Researcher: The target is an amino acid transporter from Phenylobacterium, possibly one domain of it: MVKSAINADLAATLDLVAAGCAGLRDDWWVFGGAGMALAGAPGLSPPDVDLIVSERDAAQLIALWNAQLETGGASPLFRSKIFAKADIGPLPVEIMAGFEVREPHGWSPVWPSTRQAVERPGGTLFIPTPAEQAQICRRFGRPKDLARLPALEALI

The starting minibinder is: QEILTEEEKKEKIEIYKRAGEFVISFYKNGKISKEQAEERLENLKKILLDVLTGGSIEAPALK

In silico complex, binder last:
């Protein structure tokens, strides 16, 4: 039997995310550890739910959830125009618009080109395909990102 | 930091105006209190002002 890779806290948070995102106007994705768990990668316990959204949809989610901008410390690897955190469920939800990663030739957008639907009781969630999530992990290149590759690649 | 064109500023203002309209709708529909609506509108205003001044949010700590 396929054991759910999605524990109760993650499941509850994802159902609230699905409900809140149903009215968004542009494509959006659950990303990071939660997106990998939705794709079927086993053994993940992500501490949050990361969303990639358009800027106008980020503003809508900020209004809906009273999300707060995170004033972050510097990171050489990531930046975004909007980075906000919402506390709508058991796990924090992180909202990113204009999200970019540092690559050798400069900052590059992280905006998936694939999108697959995952149905949950709270509604539809969208994720990049396992292949694209693996590609993104390679772009990020942190030890934790590379450690996720075997589970993602088994799903391709 | 990027300097926004006048057209980009108009776009940002419209984005946050529409977000404020959702907050007002939630209040009118009884979903949030007047105090909650005022807090959310003030939050949106602060975010808009930050965006219009070209503030960059340095990288999120992805987990």
């Amino acid at each position: 039997m396929v054991k759910s890779a999605i524990n109760a806290d993650l499941a509850a948070t994802l159902d609230l995310v699905a409900a809140g995102c149903a009215g968004l106007r542009d494509d959006w994705w659950v990303f990071g550890g939660a997106g990998m768990a939705l794709a079927g990668a086993p053994g993940l316990s992500p501490p949050d739910v990361d969303l990639i959204v358009s800027e106008r949809d980020a503003a809508q989610l900020i209004a809906l959830w009273n999300a707060q901008l995170e004033t972050g410390g510097a990171s050489p690897l990531f930046r975004s125009k909007i980075f906000a955190k919402a506390d709508i469920g058991p796990l924090p939800v992180e909202i990113m618009a204009g999200f970019e990663v540092r690559e050798p030739h400069g900052w590059s957008p992280v905006w998936p080109s694939t999108r697959q639907a995952v149905e949950r009781p709270g509604g539809t969630l969208f994720i990049p395909t396992p292949a694209e999530q693996a590609q993104i992990c390679r772009r990020f290149g942190r030890p934790k990102d590379l450690a996720r590759l075997p589970a993602l690649e088994a799903l391709i | 930091q990027e300097i926004l064109t006048e057209e980009e500023k108009k776009e940002k203002i419209e984005i946050y105006k529409r977000a404020g309209e959702f907050v007002i709708s939630f209040y009118k529909n009884g979903k949030i209190s007047k105090e909650q609506a005022e807090e959310r509108l003030e939050n949106l205003k602060k975010i808009l002002l930050d965006v219009l001044t070209g503030g960059s949010i340095e990288a999120p700590a992805l987990k």

Modeller: Every structure and effect described here is a computed prediction, not a measurement.

Researcher: The first trial gives the binder isoleucine in place of Pro60. In brief, what is the predicted consequence for binding?

Modeller: A large decline. Pro60, in the binder's tail loop, lies against target Phe78, Arg79, Phe83, Met96 and Phe99. The variant has no reliable placement on the target, so a poor fit for the bulkier isoleucine is only a guess.

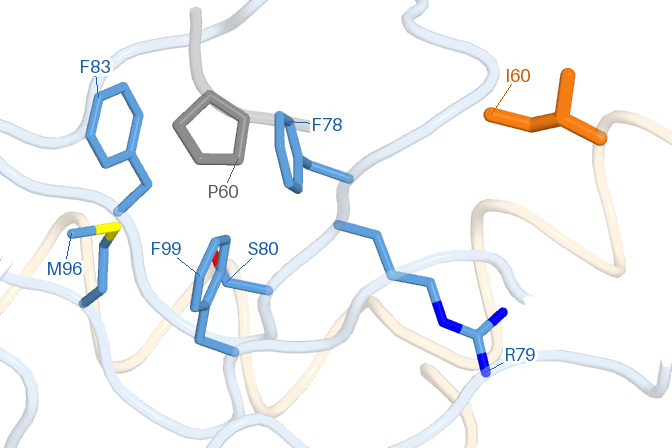
Isoleucine (orange) in place of Pro60 (gray), overlaid on the earlier pose, with target residues including Phe78, Phe83 and Phe99 in blue. In every panel, a dashed line is a polar contact in that particular model; the description keeps to bonds found in a majority of the models.

Researcher: How does binding shift with proline in place of Ile15, leucine in place of Phe22 and proline in place of Glu39?

Modeller: Predicted binding shifts sharply downward, leaving no trustworthy pose. Ile15 in the first helix originally rests on target Arg56, while the other two residues only graze the target. Prolines plausibly disrupt both helices, though no mutation is isolated. The start remains the running best.

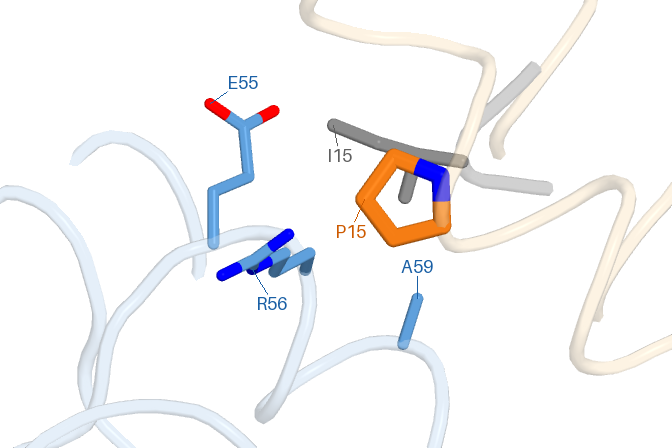
Proline in place of Ile15, overlaid on the earlier pose beside target Glu55, Arg56 and Ala59.

Researcher: What would you expect from phenylalanine in place of Asp50?

Modeller: Expect much stronger binding. The aspartate, on the second helix, hardly reaches target Leu69, whereas phenylalanine packs against it. A nonpolar ring probably suits that leucine better than a charge does. Binder Ser56 and Ile57 also gain packing on target Arg79 and Phe83 respectively, while Pro60 leaves target Met96. This becomes the running best.

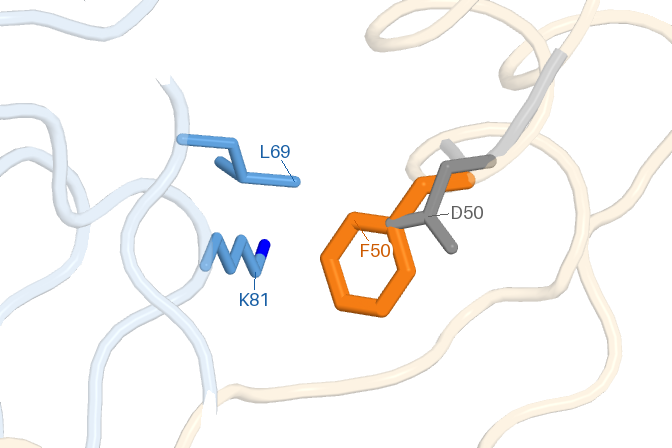
Phenylalanine in place of Asp50, with target Leu69 and Lys81.

Researcher: Is glycine in place of Pro60 a favourable change?

Modeller: Yes, it is predicted to be favourable. Proline's packing on target Phe83 disappears, and glycine only brushes target Ser75, but binder Ala61 now meets that phenylalanine. The tail also loses hydrogen bonds to target Phe78 and Arg148, so the contacts don't readily explain the gain. Flexibility may let the loop settle with less strain. Gly60 is carried forward.

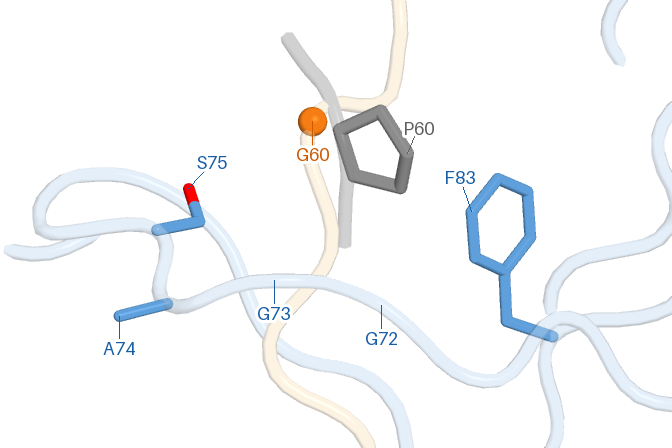
Glycine in place of Pro60, with target Gly72, Gly73, Ser75 and Phe83.

Researcher: How do glutamate in place of Arg18, tyrosine in place of Phe26 and isoleucine in place of the binder's Ala59 look?

Modeller: Promising: modelled binding improves. On the first helix, Glu18 replaces a like-charge encounter with target Arg25 with a salt bridge, and Tyr26 keeps the contact with target Leu64. In the tail, Ile59 retains target Phe83, reaches Phe99 and pairs with the backbone of Phe78. Charge matching and fuller packing may both help, but the credit can't be divided. All three mutations join the running best.

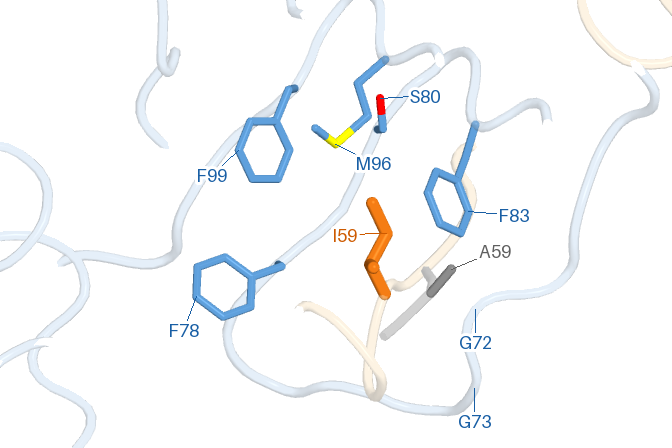
Isoleucine in place of binder Ala59, with target Phe78, Phe83 and Phe99.

Researcher: Does serine in place of Glu18 raise, lower or preserve binding?

Modeller: It preserves predicted binding. Serine gives up the salt bridge to target Arg25 and finds no lasting partner, which suggests that the bridge itself adds little. The running best keeps Glu18.

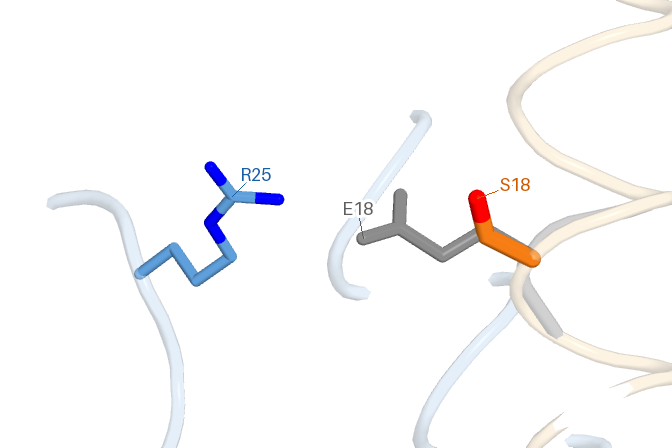
Serine in place of Glu18, with target Arg25.

Researcher: What is the consequence of isoleucine in place of Arg40, tyrosine in place of Glu58 and leucine in place of Lys63?

Modeller: Essentially none is predicted. On the second helix, Ile40 packs against target Ala63 and Asn66 but lacks arginine's hydrogen bonds to the target backbone. In the tail, Tyr58 exchanges target Ala74 and Ser75 for Arg79 and Trp107, and Leu63 gains target Pro47. Gains and losses may cancel, and none of these mutations is kept.

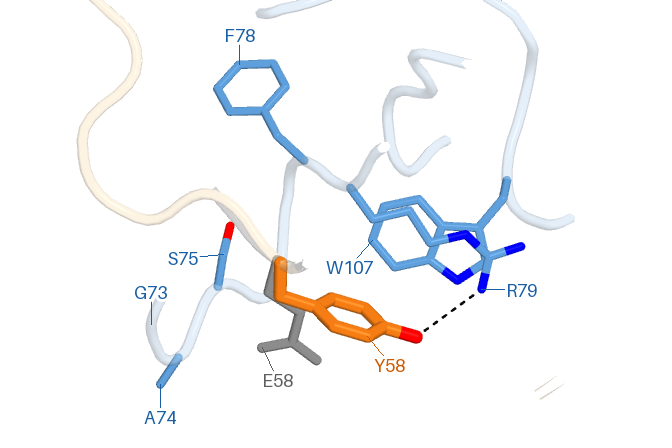
Tyrosine in place of Glu58, with target Gly73, Arg79 and Trp107.

Researcher: Does binding shift with aspartate in place of Glu58?

Modeller: It hardly shifts in the prediction. The shorter acid still touches target Ala74 and Ser75 and pairs with the backbone of Gly72. Glutamate's hydrogen bond to the Ser75 backbone is lost and seems dispensable. Glu58 stays.

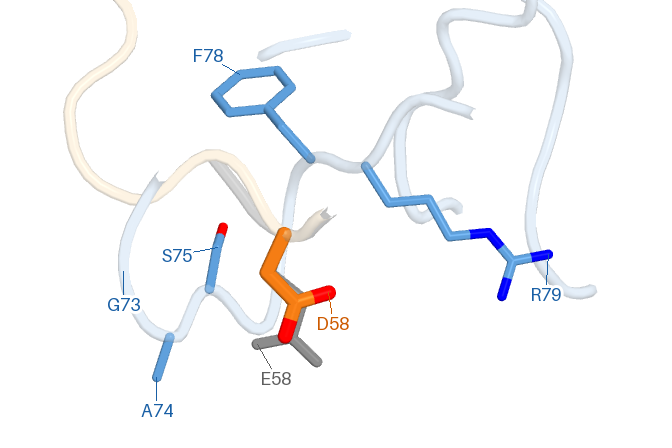
Aspartate in place of Glu58, with target Gly73, Ala74 and Ser75.

Researcher: What should I expect from threonine in place of Gly60?

Modeller: Expect roughly unchanged binding. In the running best, Gly60 makes backbone hydrogen bonds with target Gly72 and Gly73. Threonine bonds only to the Gly73 backbone, so a small polar residue appears acceptable in this version of the tail. It isn't adopted.

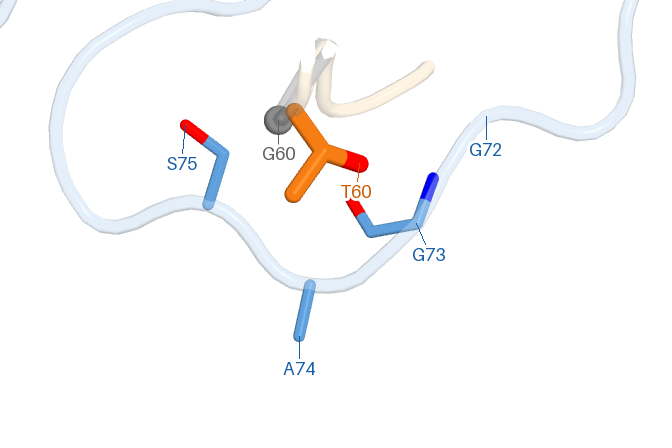
Threonine in place of Gly60, with target Gly72 through Ser75.

Researcher: Is leucine in place of Ile47 favourable?

Modeller: No, it is predicted to be unfavourable. From the second helix, both side chains contact target Ile62 and Leu69, and leucine even adds Ile82. However, binder Asn43 loses its hydrogen bond to target Asn66, and binder Leu44 parts from target Ile62. The different branching may unsettle those neighbours. Ile47 stays.

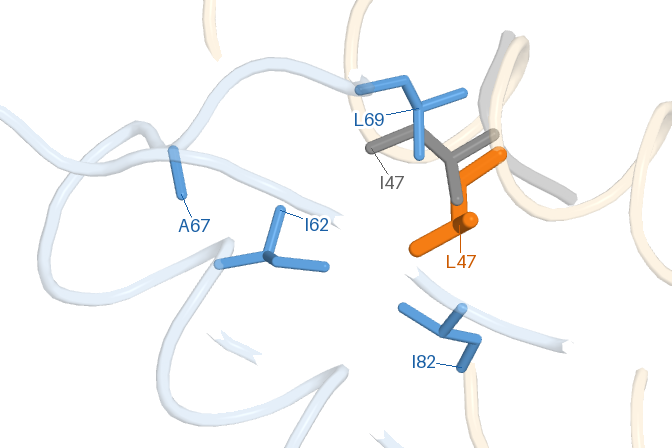
Leucine in place of Ile47, with target Ile62, Leu69 and Ile82.

Researcher: How do aspartate in place of Glu39, proline in place of Gly55 and leucine in place of Ile57 look?

Modeller: Poor; computed binding deteriorates. Asp39 gains a hydrogen bond to target Asn66, and Leu57 keeps isoleucine's contacts with target Ser80 and Phe83. Pro55 loses glycine's faint touch on target Lys81, while binder Glu58 and Gly60 lose backbone bonds to target Gly72. Proline might redirect the loop, but this trial can't single it out. The running best stands.

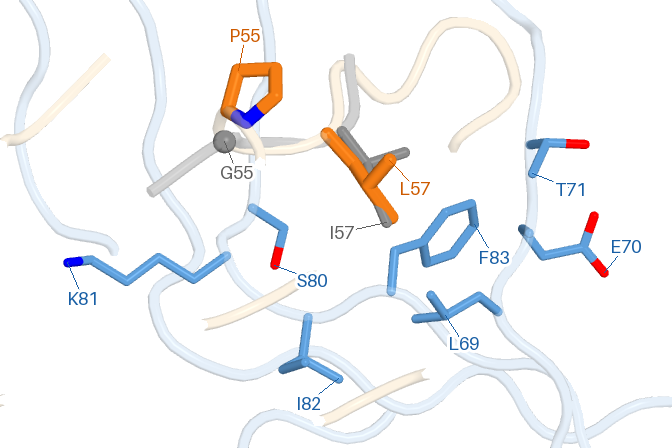
Leucine in place of Ile57 and proline in place of Gly55, with target Ser80, Lys81 and Phe83.

Researcher: Does isoleucine in place of Ala19 raise, lower or preserve binding?

Modeller: It lowers predicted binding greatly. Ala19, on the first helix, sits against target Ala59. Isoleucine also reaches target Gln60, but binder Arg40 and Asn43 lose hydrogen bonds to target Leu64 and Asn66 respectively. The extra bulk probably pries at closely fitted helices, and alanine is retained.

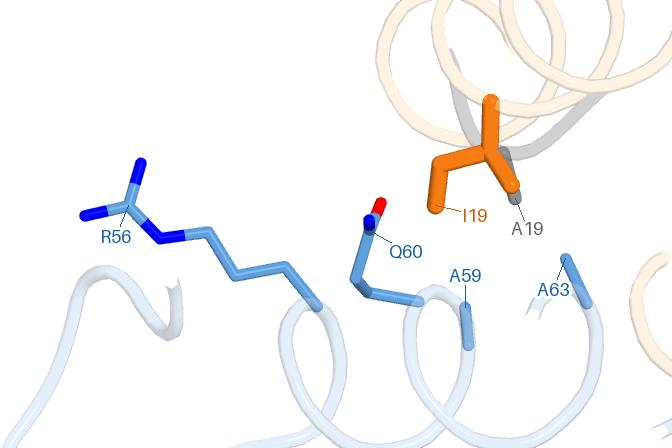
Isoleucine in place of Ala19, with target Arg56, Ala59, Gln60 and Ala63.

Researcher: What follows from aspartate in place of Asn43, tyrosine in place of Leu44 and aspartate in place of Glu58?

Modeller: A steep predicted decline, with no dependable pose. In the running best, Asn43 hydrogen-bonds to target Asn66 and Ala67, and Leu44 nestles against target Ile62 and Ala63. Asp58 alone is neutral, so suspicion falls on the new charge at 43, the larger ring at 44, or both. Nothing is carried forward.

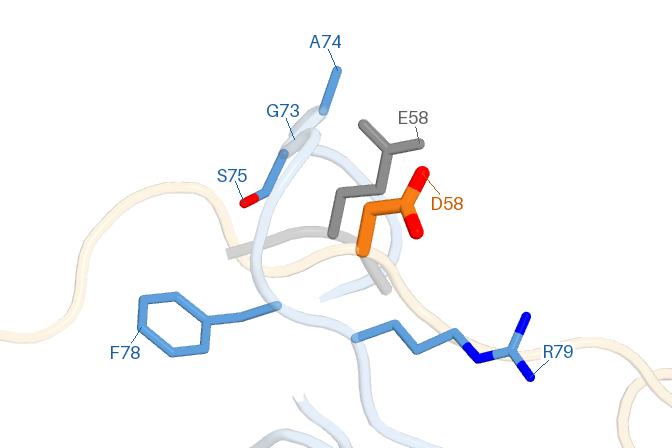
Aspartate in place of Glu58, with target Ala74, Ser75 and Arg79.

Researcher: How does binding shift with methionine in place of Glu18, valine in place of Ala19 and phenylalanine in place of Arg40?

Modeller: Far downward in the prediction, and the binder's placement becomes uncertain. Methionine cannot form the salt bridge to target Arg25, although serine shows that loss can be tolerated. Valine may crowd target Ala59, and a phenyl ring cannot supply arginine's hydrogen bonds. The causes remain entangled, and the running best is unchanged.

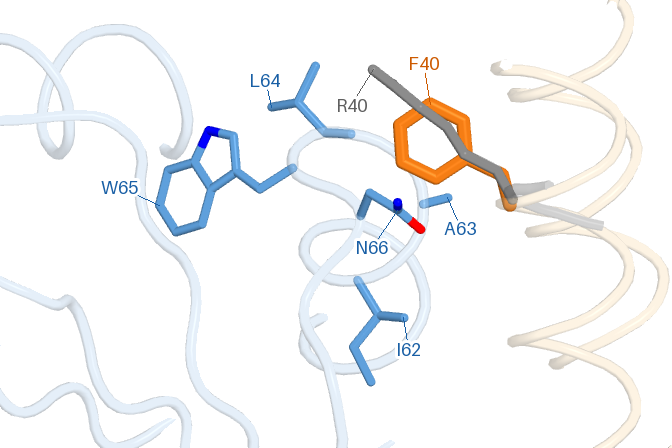
Phenylalanine in place of Arg40, overlaid on the earlier pose beside target Ala63, Leu64 and Asn66.

Researcher: What would you expect from methionine in place of Leu44?

Modeller: Expect about the same binding. Methionine keeps the contact with target Ala63 while losing Ile62, so a flexible nonpolar chain of similar size seems adequate. Leu44 stays.

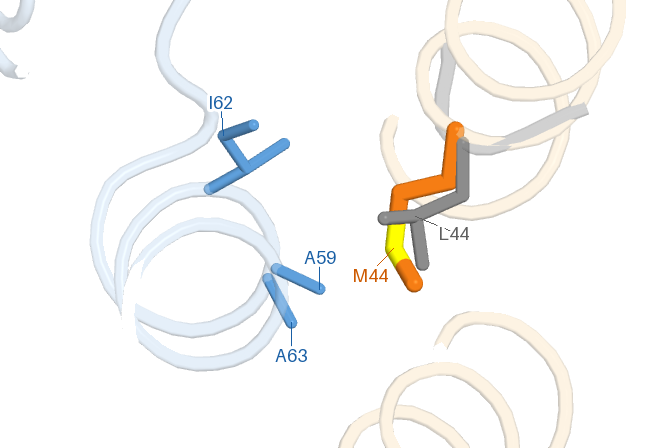
Methionine in place of Leu44, with target Ala59, Ile62 and Ala63.

Researcher: Are arginine in place of Lys12, tryptophan in place of Leu44 and glutamine in place of Lys63 favourable together?

Modeller: No, they are predicted to be strongly unfavourable. Arg12 preserves the salt bridge to target Glu55, and Gln63 gains packing on target Pro47 and Asp48. But Trp44 holds no stable contact with the target, and binder Phe22 comes away from target Ala63 and Leu64. An oversized tryptophan is a plausible cause, though it isn't isolated.

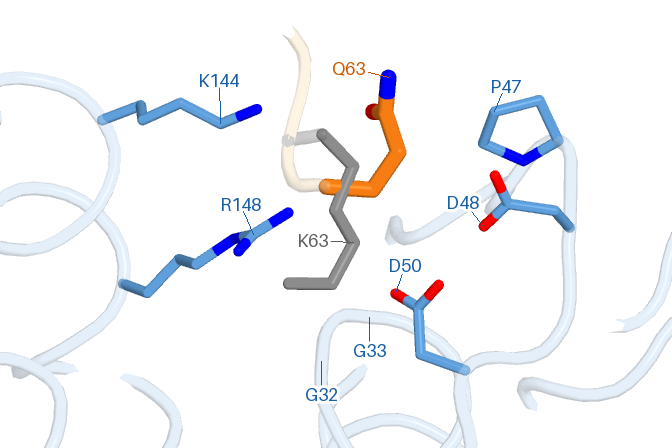
Glutamine in place of Lys63, with target Pro47, Asp48 and Arg148.

Researcher: Which design ranks highest overall?

Modeller: The one carrying Glu18, Tyr26, Phe50, Ile59 and Gly60, predicted to bind far better than the start: QEILTEEEKKEKIEIYKEAGEFVISYYKNGKISKEQAEERLENLKKILLFVLTGGSIEIGALK

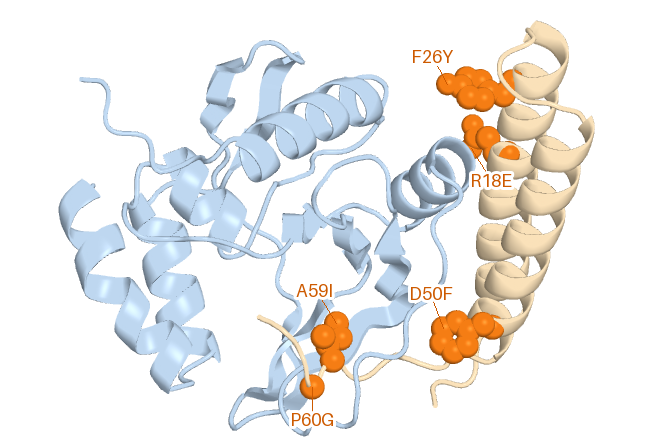
The final complex, with the target pale blue, the binder pale orange and side chains that differ from the start as orange spheres.

Researcher: What does this target want from a binder?

Modeller: The predictions favour nonpolar packing from the second helix onto target Ile62, Ala63 and Leu69: phenylalanine at binder position 50, isoleucine over leucine at 47, and leucine or methionine at 44. Beside these, binder Arg40 and Asn43 supply hydrogen bonds. On the first helix, small alanine is preferred at 19, while glutamate or serine serves at 18, opposite target Arg25.

The favoured tail pairs with the target's backbone and sets Ile57, Ile59 and Leu62 against the patch formed by target Phe78, Phe83 and Phe99. Glycine or threonine suits binder position 60, and either acid suits 58.

The predictions argue against isoleucine at 19 or 60. Less certainly, since they appear only alongside other mutations, large aromatics at 44 and prolines within the helices are also best avoided.